A binder for this site on the anti-sigma factor antagonist from Actinomadura has two kinds of chemistry to deal with. The target's helices present a patch of alanine, valine and leucine, which offers little to hydrogen-bond with, right beside long, positively charged arginines. One small protein has to suit both.

The target sequence: MSGPPTKCGCPHRRPGHTIVALSGALDGAAAPALREHLIGALRHSGRLLILDLREVASADAAGLAVLVGIQRRAAGLGITVRLAAPGPQVAAQLRLTALDRTLTVHPTRDIHAEIAV

The starting design, a 91-residue minibinder: SKDEELIKELKETLNELIKIVKEEEKNGASKESEEKKDKLEEKGEEIIDKVSKKNLERIKKILEKYAKKAKNPELKLFFMHFILSVLSKLQ

A model of the two together, with the target as the first chain:
């Protein structure tokens, strides 16, 4: 089953941070496009990049590998990456892979205001 | 064997990443050092993709030892990235 289109990014972002909403399945099929998109997002990001995982239904090791690689690249650019609002399956995968201790994961709070046009 | 050469090449890649990151801790990162790290990351991914499944668990244990020894956060991210690549290929 194909996931929803890989549509990430916000045409308008708040000063001081950038929010990228992800959706669908973070898996091997999505990984190449996701990686390319997030590398692009890093180029336009502020000092804080928030990956909103609220609409992500599932993740596997291939999808999580992309997120880890993006965090590694962001560190070299001085950009802080935070994973926000993972659903139950994604949160379980982060814990199972011990990434909940390696990556910065935050519950949903005020950072999920509507995406401005 | 082909896998043994790939495993040797992987260890060399991991050691080179450590060397670069330690140099960066002393002298700061540069565009050149960032590009080298990106290429070594790609090389590590390619090696893991080429290794036969029978040796993936062995590679996972090697990577876990490197990750546990690493104190530098960026090195931990490199090694965790490779561990996830191995897990993806295992299932």
């Amino acid at each position: 089953m194909s996931g929803p289109p890989t549509k990430c990014g916000c045409p308008h972002r708040r000063p001081g941070h950038t929010i990228v909403a992800l959706s669908g399945a973070l898996d091997g099929a999505a990984a190449p496009a996701l990686r390319e998109h997030l590398i692009g997002a890093l180029r336009h990001s502020g000092r804080l990049l928030i990956l909103d995982l609220r609409e992500v239904a599932s993740a596997d090791a291939a999808g999580l590998a992309v997120l880890v690689g993006i965090q590694r690249r962001a560190a070299g650019l001085g950009i802080t990456v935070r994973l926000a609002a993972p659903g139950p399956q994604v949160a379980a995968q982060l814990r199972l892979t011990a990434l909940d201790r390696t990556l910065t994961v935050h519950p949903t709070r005020d950072i999920h205001a509507e995406i401005a046009v | 064997s082909k896998d043994e050469e790939l495993i040797k090449e992987l260890k060399e890649t991991l050691n080179e990443l450590i060397k670069i990151v330690k140099e960066e801790e002393k002298n700061g990162a540069s565009k050149e050092s960032e590009e080298k790290k990106d290429k070594l990351e790609e090389k590590g991914e390619e090696i893991i993709d080429k290794v036969s499944k029978k040796n993936l668990e062995r590679i996972k244990k090697i990577l876990e030892k490197y990750a546990k020894k690493a104190k530098n956060p960026e090195l931990k991210l490199f090694f965790m990235h490779f561990i996830l690549s191995v897990l993806s290929k295992l299932q």

All structures and outcomes here are computed, and no affinity has been measured. The binder faces the target with its second and fourth helices. Each round makes two changes to the parent sequence, the best design so far. The changed residues are always the binder's, and the partners they touch are the target's.

Would Ala29→Lys with Ser88→Ala be likely to loosen the binder's hold? Ala29 sits in a loop without a steady partner, while Ser88, on the fourth helix, rests against target Ala61 and Ala62. Unlikely: the hold is predicted to tighten, and this variant becomes the parent sequence. Lys29 grazes Gly76, Ala88 keeps both alanine contacts, and the binder's His81 now also reaches target Gly69. A methyl group plausibly suits that nonpolar spot better than a hydroxyl, though either change could be responsible.

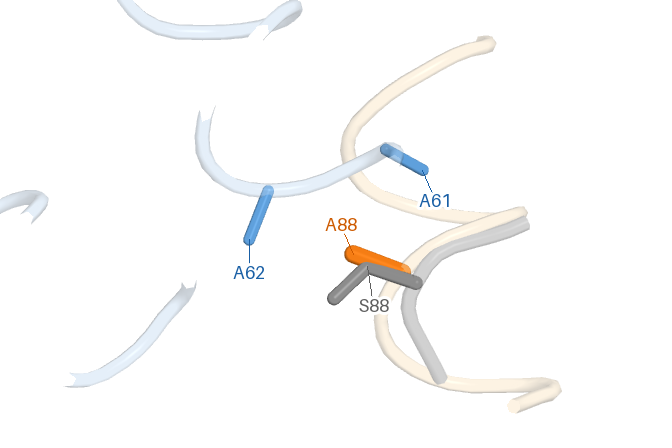
Ser88→Ala beside target Ala61 and Ala62, with the old side chain in gray, the new one in orange and target residues in blue. Each close-up shows one of several predicted models, with close polar atoms joined by dashes; some don't hold up in repeat predictions, and the text doesn't count them.

How should we classify the predicted effect of Glu74→Ile with Leu84→Gln? Both are on the fourth helix, where Glu74 forms a salt bridge with Arg72 and Leu84 nestles among Leu64, Ala65, Val68, Thr97 and Leu99. The pair is strongly affinity-reducing in the model, so the parent sequence stays. Ile74 touches Ala75 in place of Arg72, and Gln84 loses Leu64 and Val68. Giving up a charge pair while putting an amide in a greasy patch is probably costly on both counts.

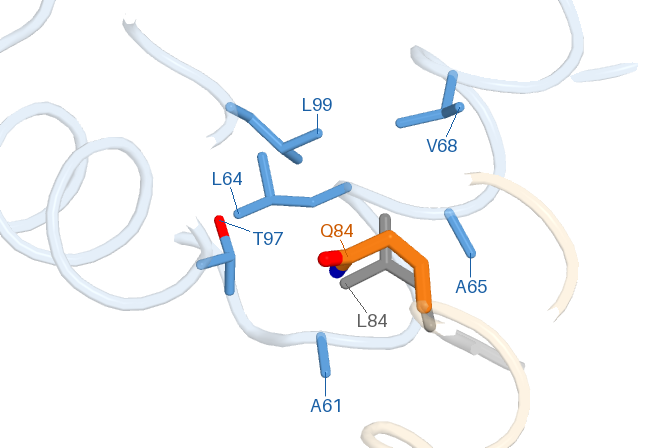
Leu84→Gln among target Leu64, Ala65, Val68, Thr97 and Leu99.

What do His81→Ser and Ser85→Met do to predicted binding? Midway along the fourth helix, His81 lies across Ala65, Val68 and Gly69, and Ser85 just brushes Ala65. They weaken it sharply. Ser81 reaches only Val68, and Met85, for all its length, still only brushes Ala65. New salt bridges form elsewhere, but apparently cannot make up for lost contacts such as those of the histidine ring.

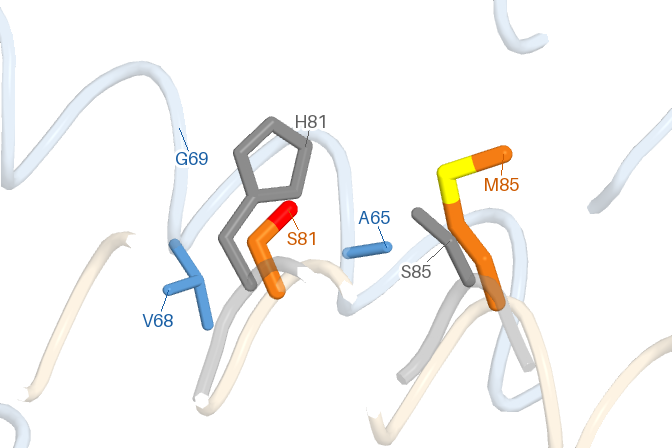
His81→Ser and Ser85→Met near target Ala65, Val68 and Gly69.

Would Glu41→Asp with Ala88→Pro be expected to compromise the hold? Glu41 reaches from the second helix to pair with Arg72, and Ala88 sits against Ala61 and Ala62. Yes, severely, and the model finds no reliable way to dock the variant. Aspartate keeps the charge but may fall short of the arginine, while proline lacks the backbone NH that a helix needs.

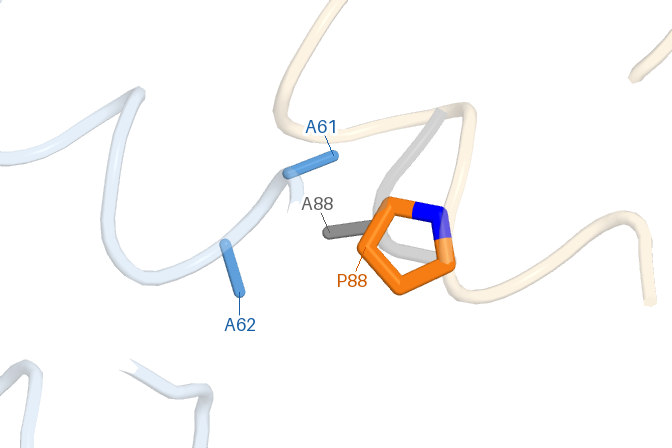
Ala88→Pro next to target Ala61 and Ala62.

Is Asp38→Met with Glu41→Val predicted to enhance affinity, reduce it or leave it alone? On the second helix, Asp38 forms salt bridges with Arg72 and Arg73, and Glu41 with Arg72. The prediction is a steep reduction, with no trustworthy bound arrangement. Removing two negative charges likely leaves these arginines short of partners.

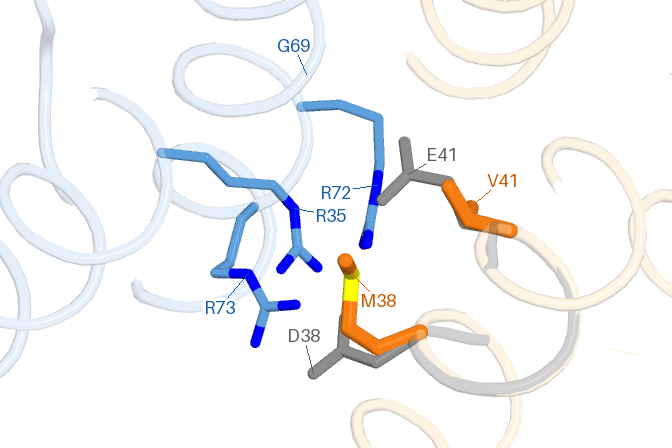
Asp38→Met and Glu41→Val, overlaid on the parent's pose, with target Arg35, Arg72 and Arg73.

What happens to modelled binding with Glu74→Tyr and Ala88→Met? These replace a partner of Arg72 and the small side chain facing Ala61 and Ala62. It becomes much weaker, and the binder's placement is uncertain. Tyrosine cannot supply the salt bridge, and methionine may be too large where the two proteins come so close.

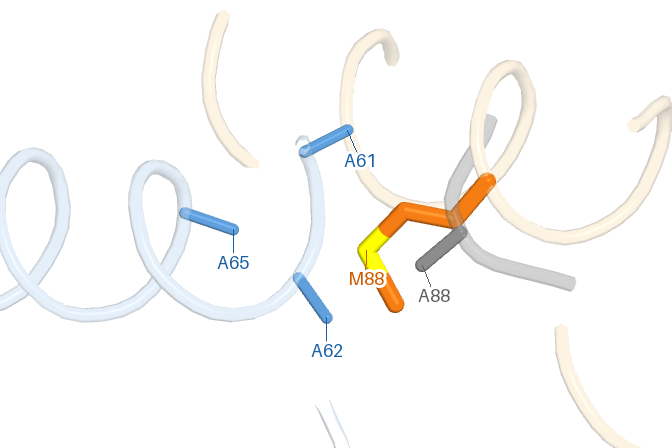
Ala88→Met beside target Ala61, Ala62 and Ala65.

Is the grip likely to suffer from Asp38→Ser and Ala88→Asn? Asp38 engages both Arg72 and Arg73, while Ala88 touches the two alanines. Yes, the predicted loss is large. Ser38 makes a hydrogen bond to Arg72, and Asn88 keeps only Ala62. One neutral hydrogen bond is probably a poor trade for two salt bridges, and the larger, polar asparagine seems ill suited to a methyl-lined surface.

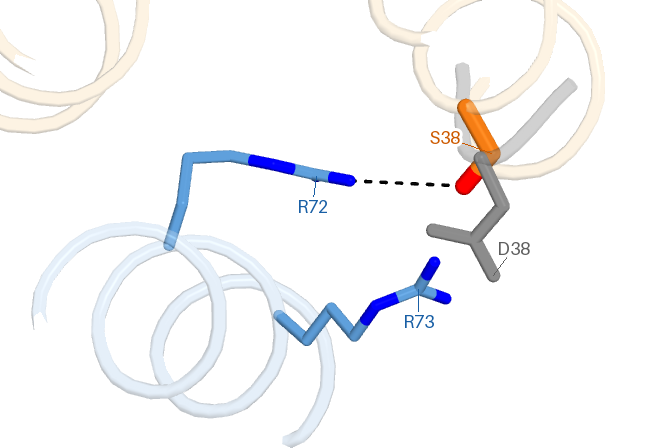
Asp38→Ser with target Arg72 and Arg73.

Where does Phe78→Gly with Leu84→Lys fall on predicted affinity? Phe78, on the fourth helix, leans against Arg72, and Leu84 fills the nonpolar patch around Val68. It is heavily affinity-reducing, and no convincing complex emerges. Glycine removes the ring and tends to destabilize helices. Lysine would bring a charge into the patch, which may object to it as it seemed to object to glutamine.

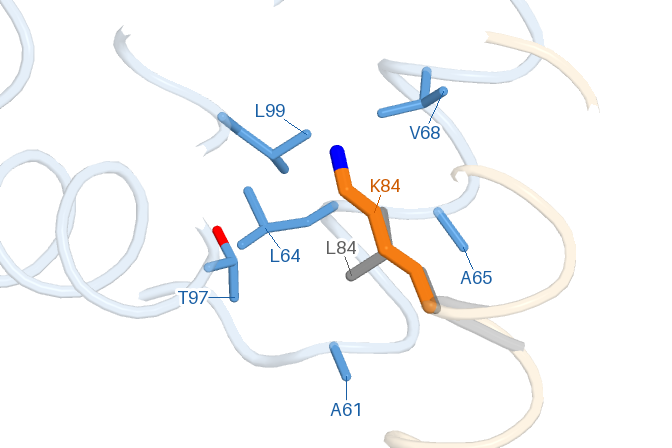
Leu84→Lys, overlaid on the parent's pose, among target Leu64, Ala65, Val68, Thr97 and Leu99.

What do Glu34→Thr and Glu74→Trp do to computed binding? In the parent sequence, Glu34 on the second helix lies against Gly76, and Glu74 pairs with Arg72. They weaken it greatly, leaving no dependable pose. Tryptophan could in principle stack on an arginine, but like isoleucine and tyrosine it lacks the charge that seems useful here. The threonine may share the blame.

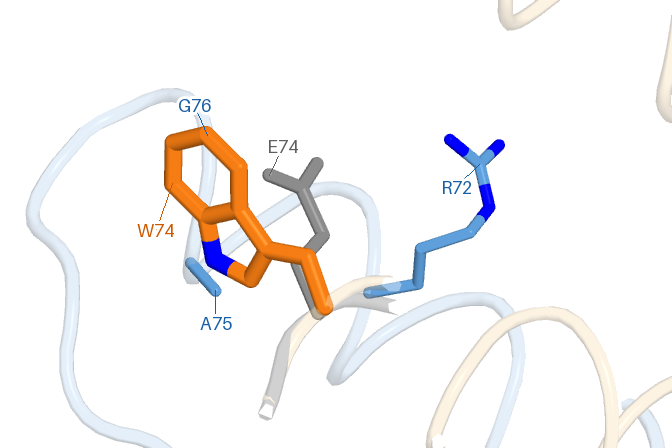
Glu74→Trp near target Arg72, Ala75 and Gly76.

Would Leu77→Ala with Phe78→Leu be likely to undermine the hold? These fourth-helix neighbours both touch Arg72, and Leu77 also contacts Gln71 and Thr102. Yes, the predicted hold is far poorer. The binder settles in a different position, with Ala77 against Ala98 and Leu78 grazing Arg101. Shrinking both side chains may remove the shape that seats the helix against Arg72.

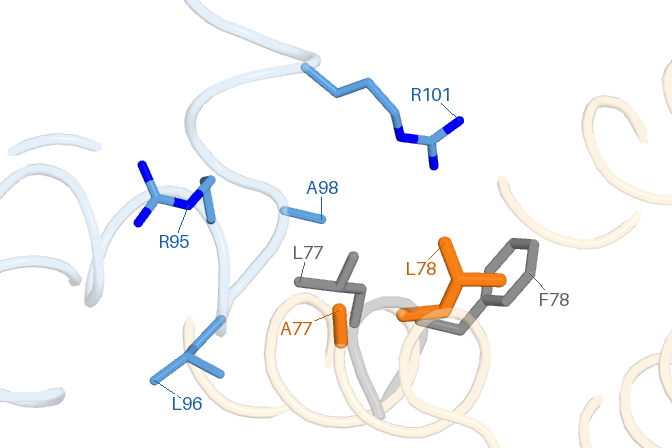
Leu77→Ala and Phe78→Leu, with the parent overlaid on the variant's pose, near target Arg95, Leu96, Ala98 and Arg101.

How does the model class Leu77→Phe with Ala88→Arg? Leu77 fits among Gln71, Arg72 and Thr102, and Ala88 meets Ala61 and Ala62 farther along the helix. The predicted affinity is much reduced, and the binder finds no clear docking position. Both replacements are bulkier, so crowding is a reasonable guess, especially with arginine in a space that alanine filled.

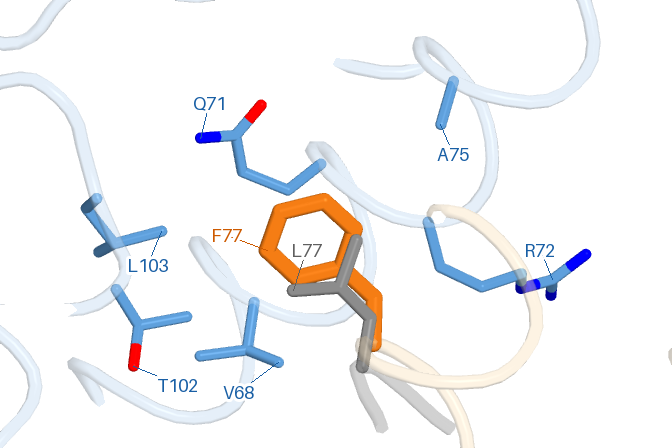
Leu77→Phe among target Val68, Gln71, Arg72 and Thr102.

What does exchanging acids, Glu34→Asp and Asp38→Glu, do to predicted binding? Glu34 rests on Gly76, while Asp38 both pairs with the two arginines and lies against Arg73. Binding is modelled as much weaker. Asp34 has no steady partner, and Glu38 keeps both salt bridges but loses the close fit to Arg73. The binder's Glu42 also gives up its salt bridge to target Arg35. With the net charge unchanged, side-chain length appears to matter.

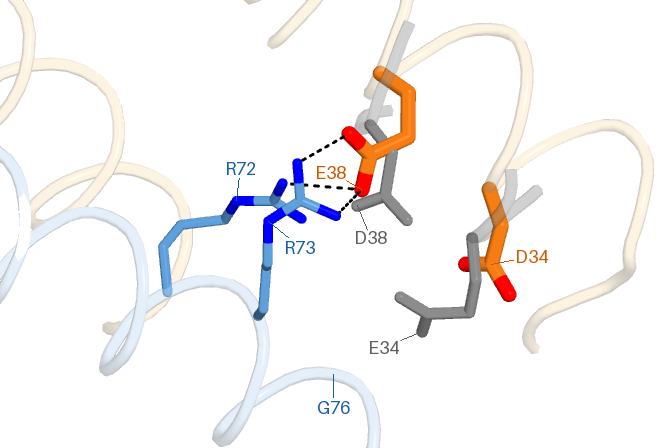
Glu34→Asp and Asp38→Glu with target Arg72, Arg73 and Gly76.

Would Leu77→Asp and Phe78→Asp be expected to loosen the grip? Both original side chains are nonpolar, and both press against the positively charged Arg72. Yes, drastically, and no credible pose is predicted. Acids near an arginine sound attractive, but much of its side chain is a hydrocarbon stalk, which leucine and phenylalanine probably cover better. Aspartate is also a poor helix former.

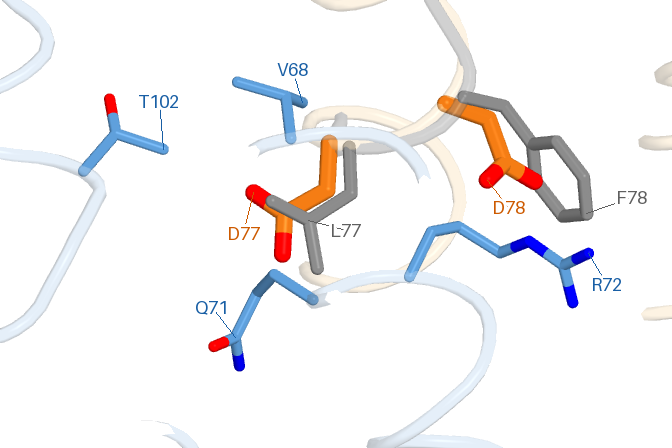
Leu77→Asp and Phe78→Asp, overlaid on the parent's pose, with target Val68, Gln71, Arg72 and Thr102.

Is Leu77→Glu with His81→Tyr enhancing, reducing or neutral for modelled affinity? Leu77 contacts Gln71, Arg72 and Thr102, and His81, a turn away, covers Ala65, Val68 and Gly69. It is strongly reducing, with the binder's position left unresolved. Glutamate again puts a charge where leucine was packed, and tyrosine may be too long to lie against that flat stretch of helix.

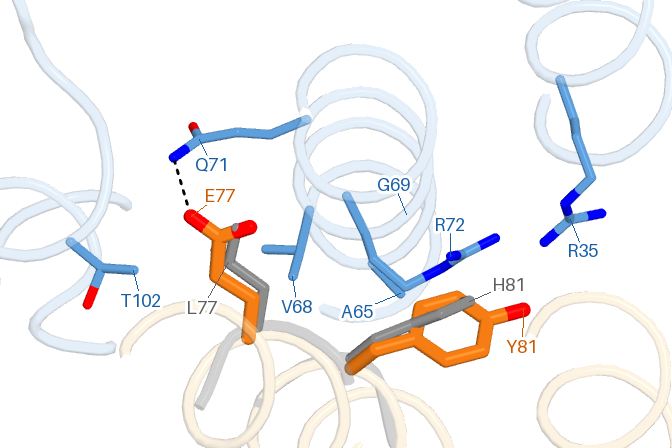
Leu77→Glu and His81→Tyr near target Ala65, Val68, Gly69, Gln71 and Arg72.

How does predicted binding respond to Glu42→Tyr and Leu77→Met? Glu42, on the second helix, forms the salt bridge to Arg35, and Leu77 spans Gln71, Arg72 and Thr102. It falls a long way. Tyr42 finds no lasting contact, and Met77 keeps Gln71 and Arg72 but misses Thr102. The lost charge pair could explain this, as could the exchange of a branched side chain for a more flexible one.

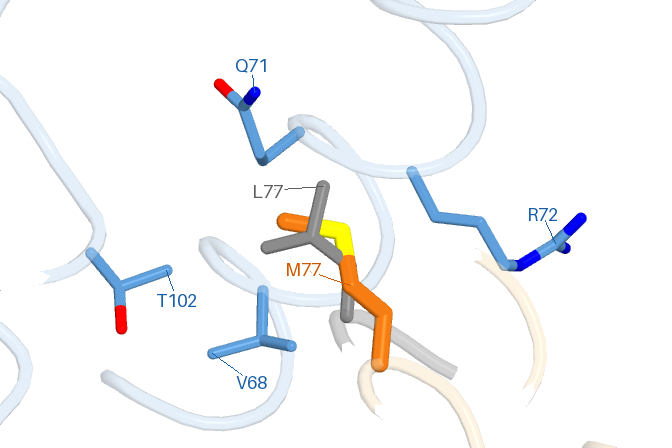
Leu77→Met among target Val68, Gln71, Arg72 and Thr102.

Would Glu74→Asp with Ser85→Ala probably compromise the hold? Glu74 lies along Arg72 and pairs with its charge, while Ser85 makes only glancing contact with Ala65. Yes, and by a wide predicted margin. Ala85 grazes Ala65 as before, but Asp74 only skims Arg72 and Ala75, without a salt bridge. Taken with the earlier replacements, this suggests that position 74 needs glutamate's reach as well as its charge.

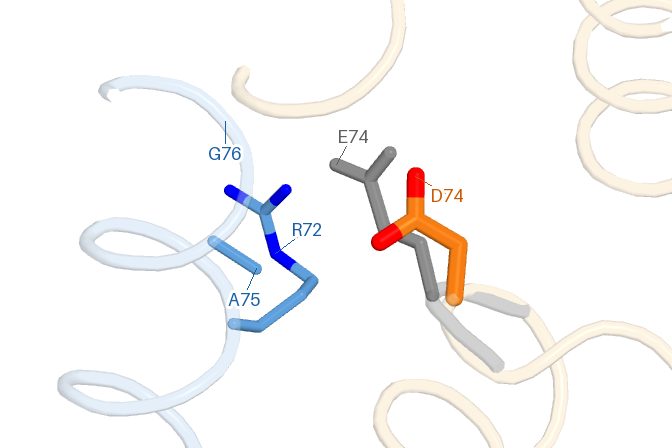
Glu74→Asp near target Arg72, Ala75 and Gly76.

How should Glu34→Leu with Leu77→Ser be classed in the predictions? Glu34 sits against Gly76, and Leu77 against Gln71, Arg72 and Thr102. It comes out as sharply affinity-reducing. Leu34 only skims Gly76, while Ser77 hydrogen-bonds to Gln71 and still touches Arg72, but loses Thr102. The new bond apparently does not repay the loss of leucine's nonpolar bulk, though position 34 may contribute too.

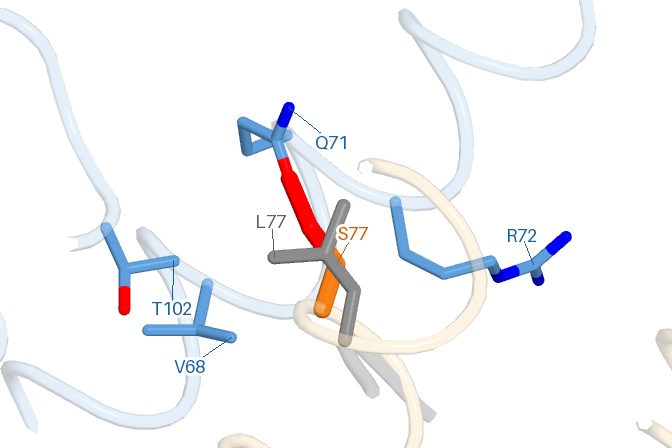
Leu77→Ser with target Val68, Gln71, Arg72 and Thr102.

What do Pro73→Tyr and Leu87→Ile do to predicted binding? Both lie on the binder's fourth helix, where Pro73 has no steady partner and Leu87 just grazes Ala61. They strengthen it, and both are carried forward. Tyr73 hydrogen-bonds to the backbone of Thr102, and Ile87 packs properly against Ala61. The binder's Leu77 also picks up target Val68, and its Met80 meets target Thr102. The gain plausibly comes from extending the interface at its edges, although the two changes' shares cannot be separated.

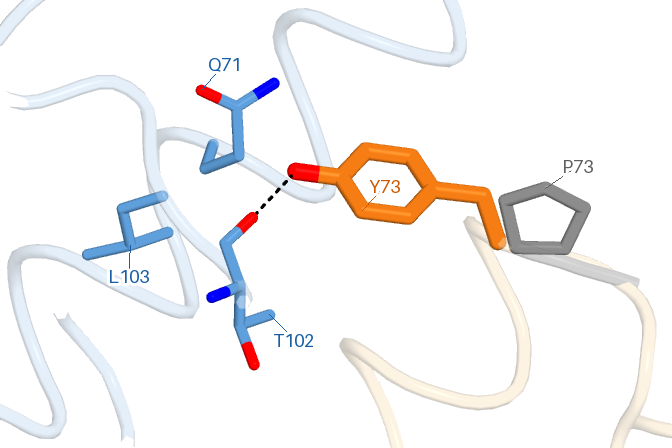
Pro73→Tyr near target Gln71, Thr102 and Leu103.

That variant is the best design overall. It carries Ala29→Lys, Pro73→Tyr, Leu87→Ile and Ser88→Ala, has a confidently modelled interface, and is predicted to bind far better than the starting design.

Its sequence: SKDEELIKELKETLNELIKIVKEEEKNGKSKESEEKKDKLEEKGEEIIDKVSKKNLERIKKILEKYAKKAKNYELKLFFMHFILSVIAKLQ

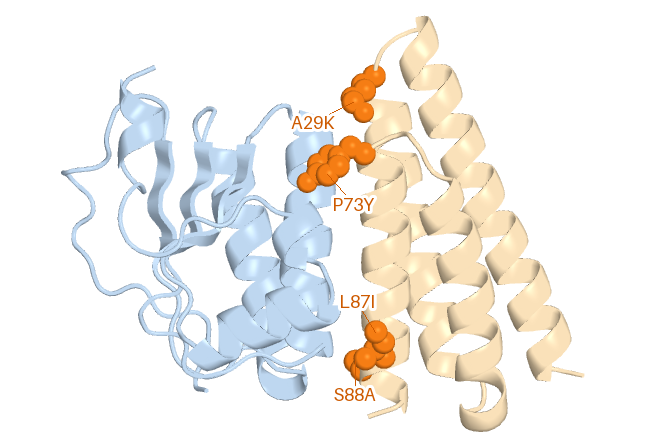
The whole final complex, with the target in pale blue, the binder in pale orange and the side chains that differ from the start as orange spheres.

Since every change came with a partner, the lessons for single positions remain inferences. Around the target's arginines, the predictions favor acids of the right length: the binder's Asp38 and Glu41 for Arg72 and Arg73, Glu74 for Arg72, and Glu42 for Arg35. They also favor nonpolar cover for Arg72 from binder Leu77 and Phe78, and keeping Glu34 against target Gly76.

On the nonpolar patch, they favor leucine at binder position 84, histidine at 81 across target Ala65, Val68 and Gly69, and a small alanine at 88 facing target Ala61 and Ala62. The room to improve seems to lie at the margins, where Tyr73 reaches the target's backbone and Ile87 adds packing. The things to avoid, by these predictions, are neutralizing or resizing the acids, putting polar or charged groups at 77, 78 or 84, reshaping Leu77 or His81, and placing proline or anything bulky at 88.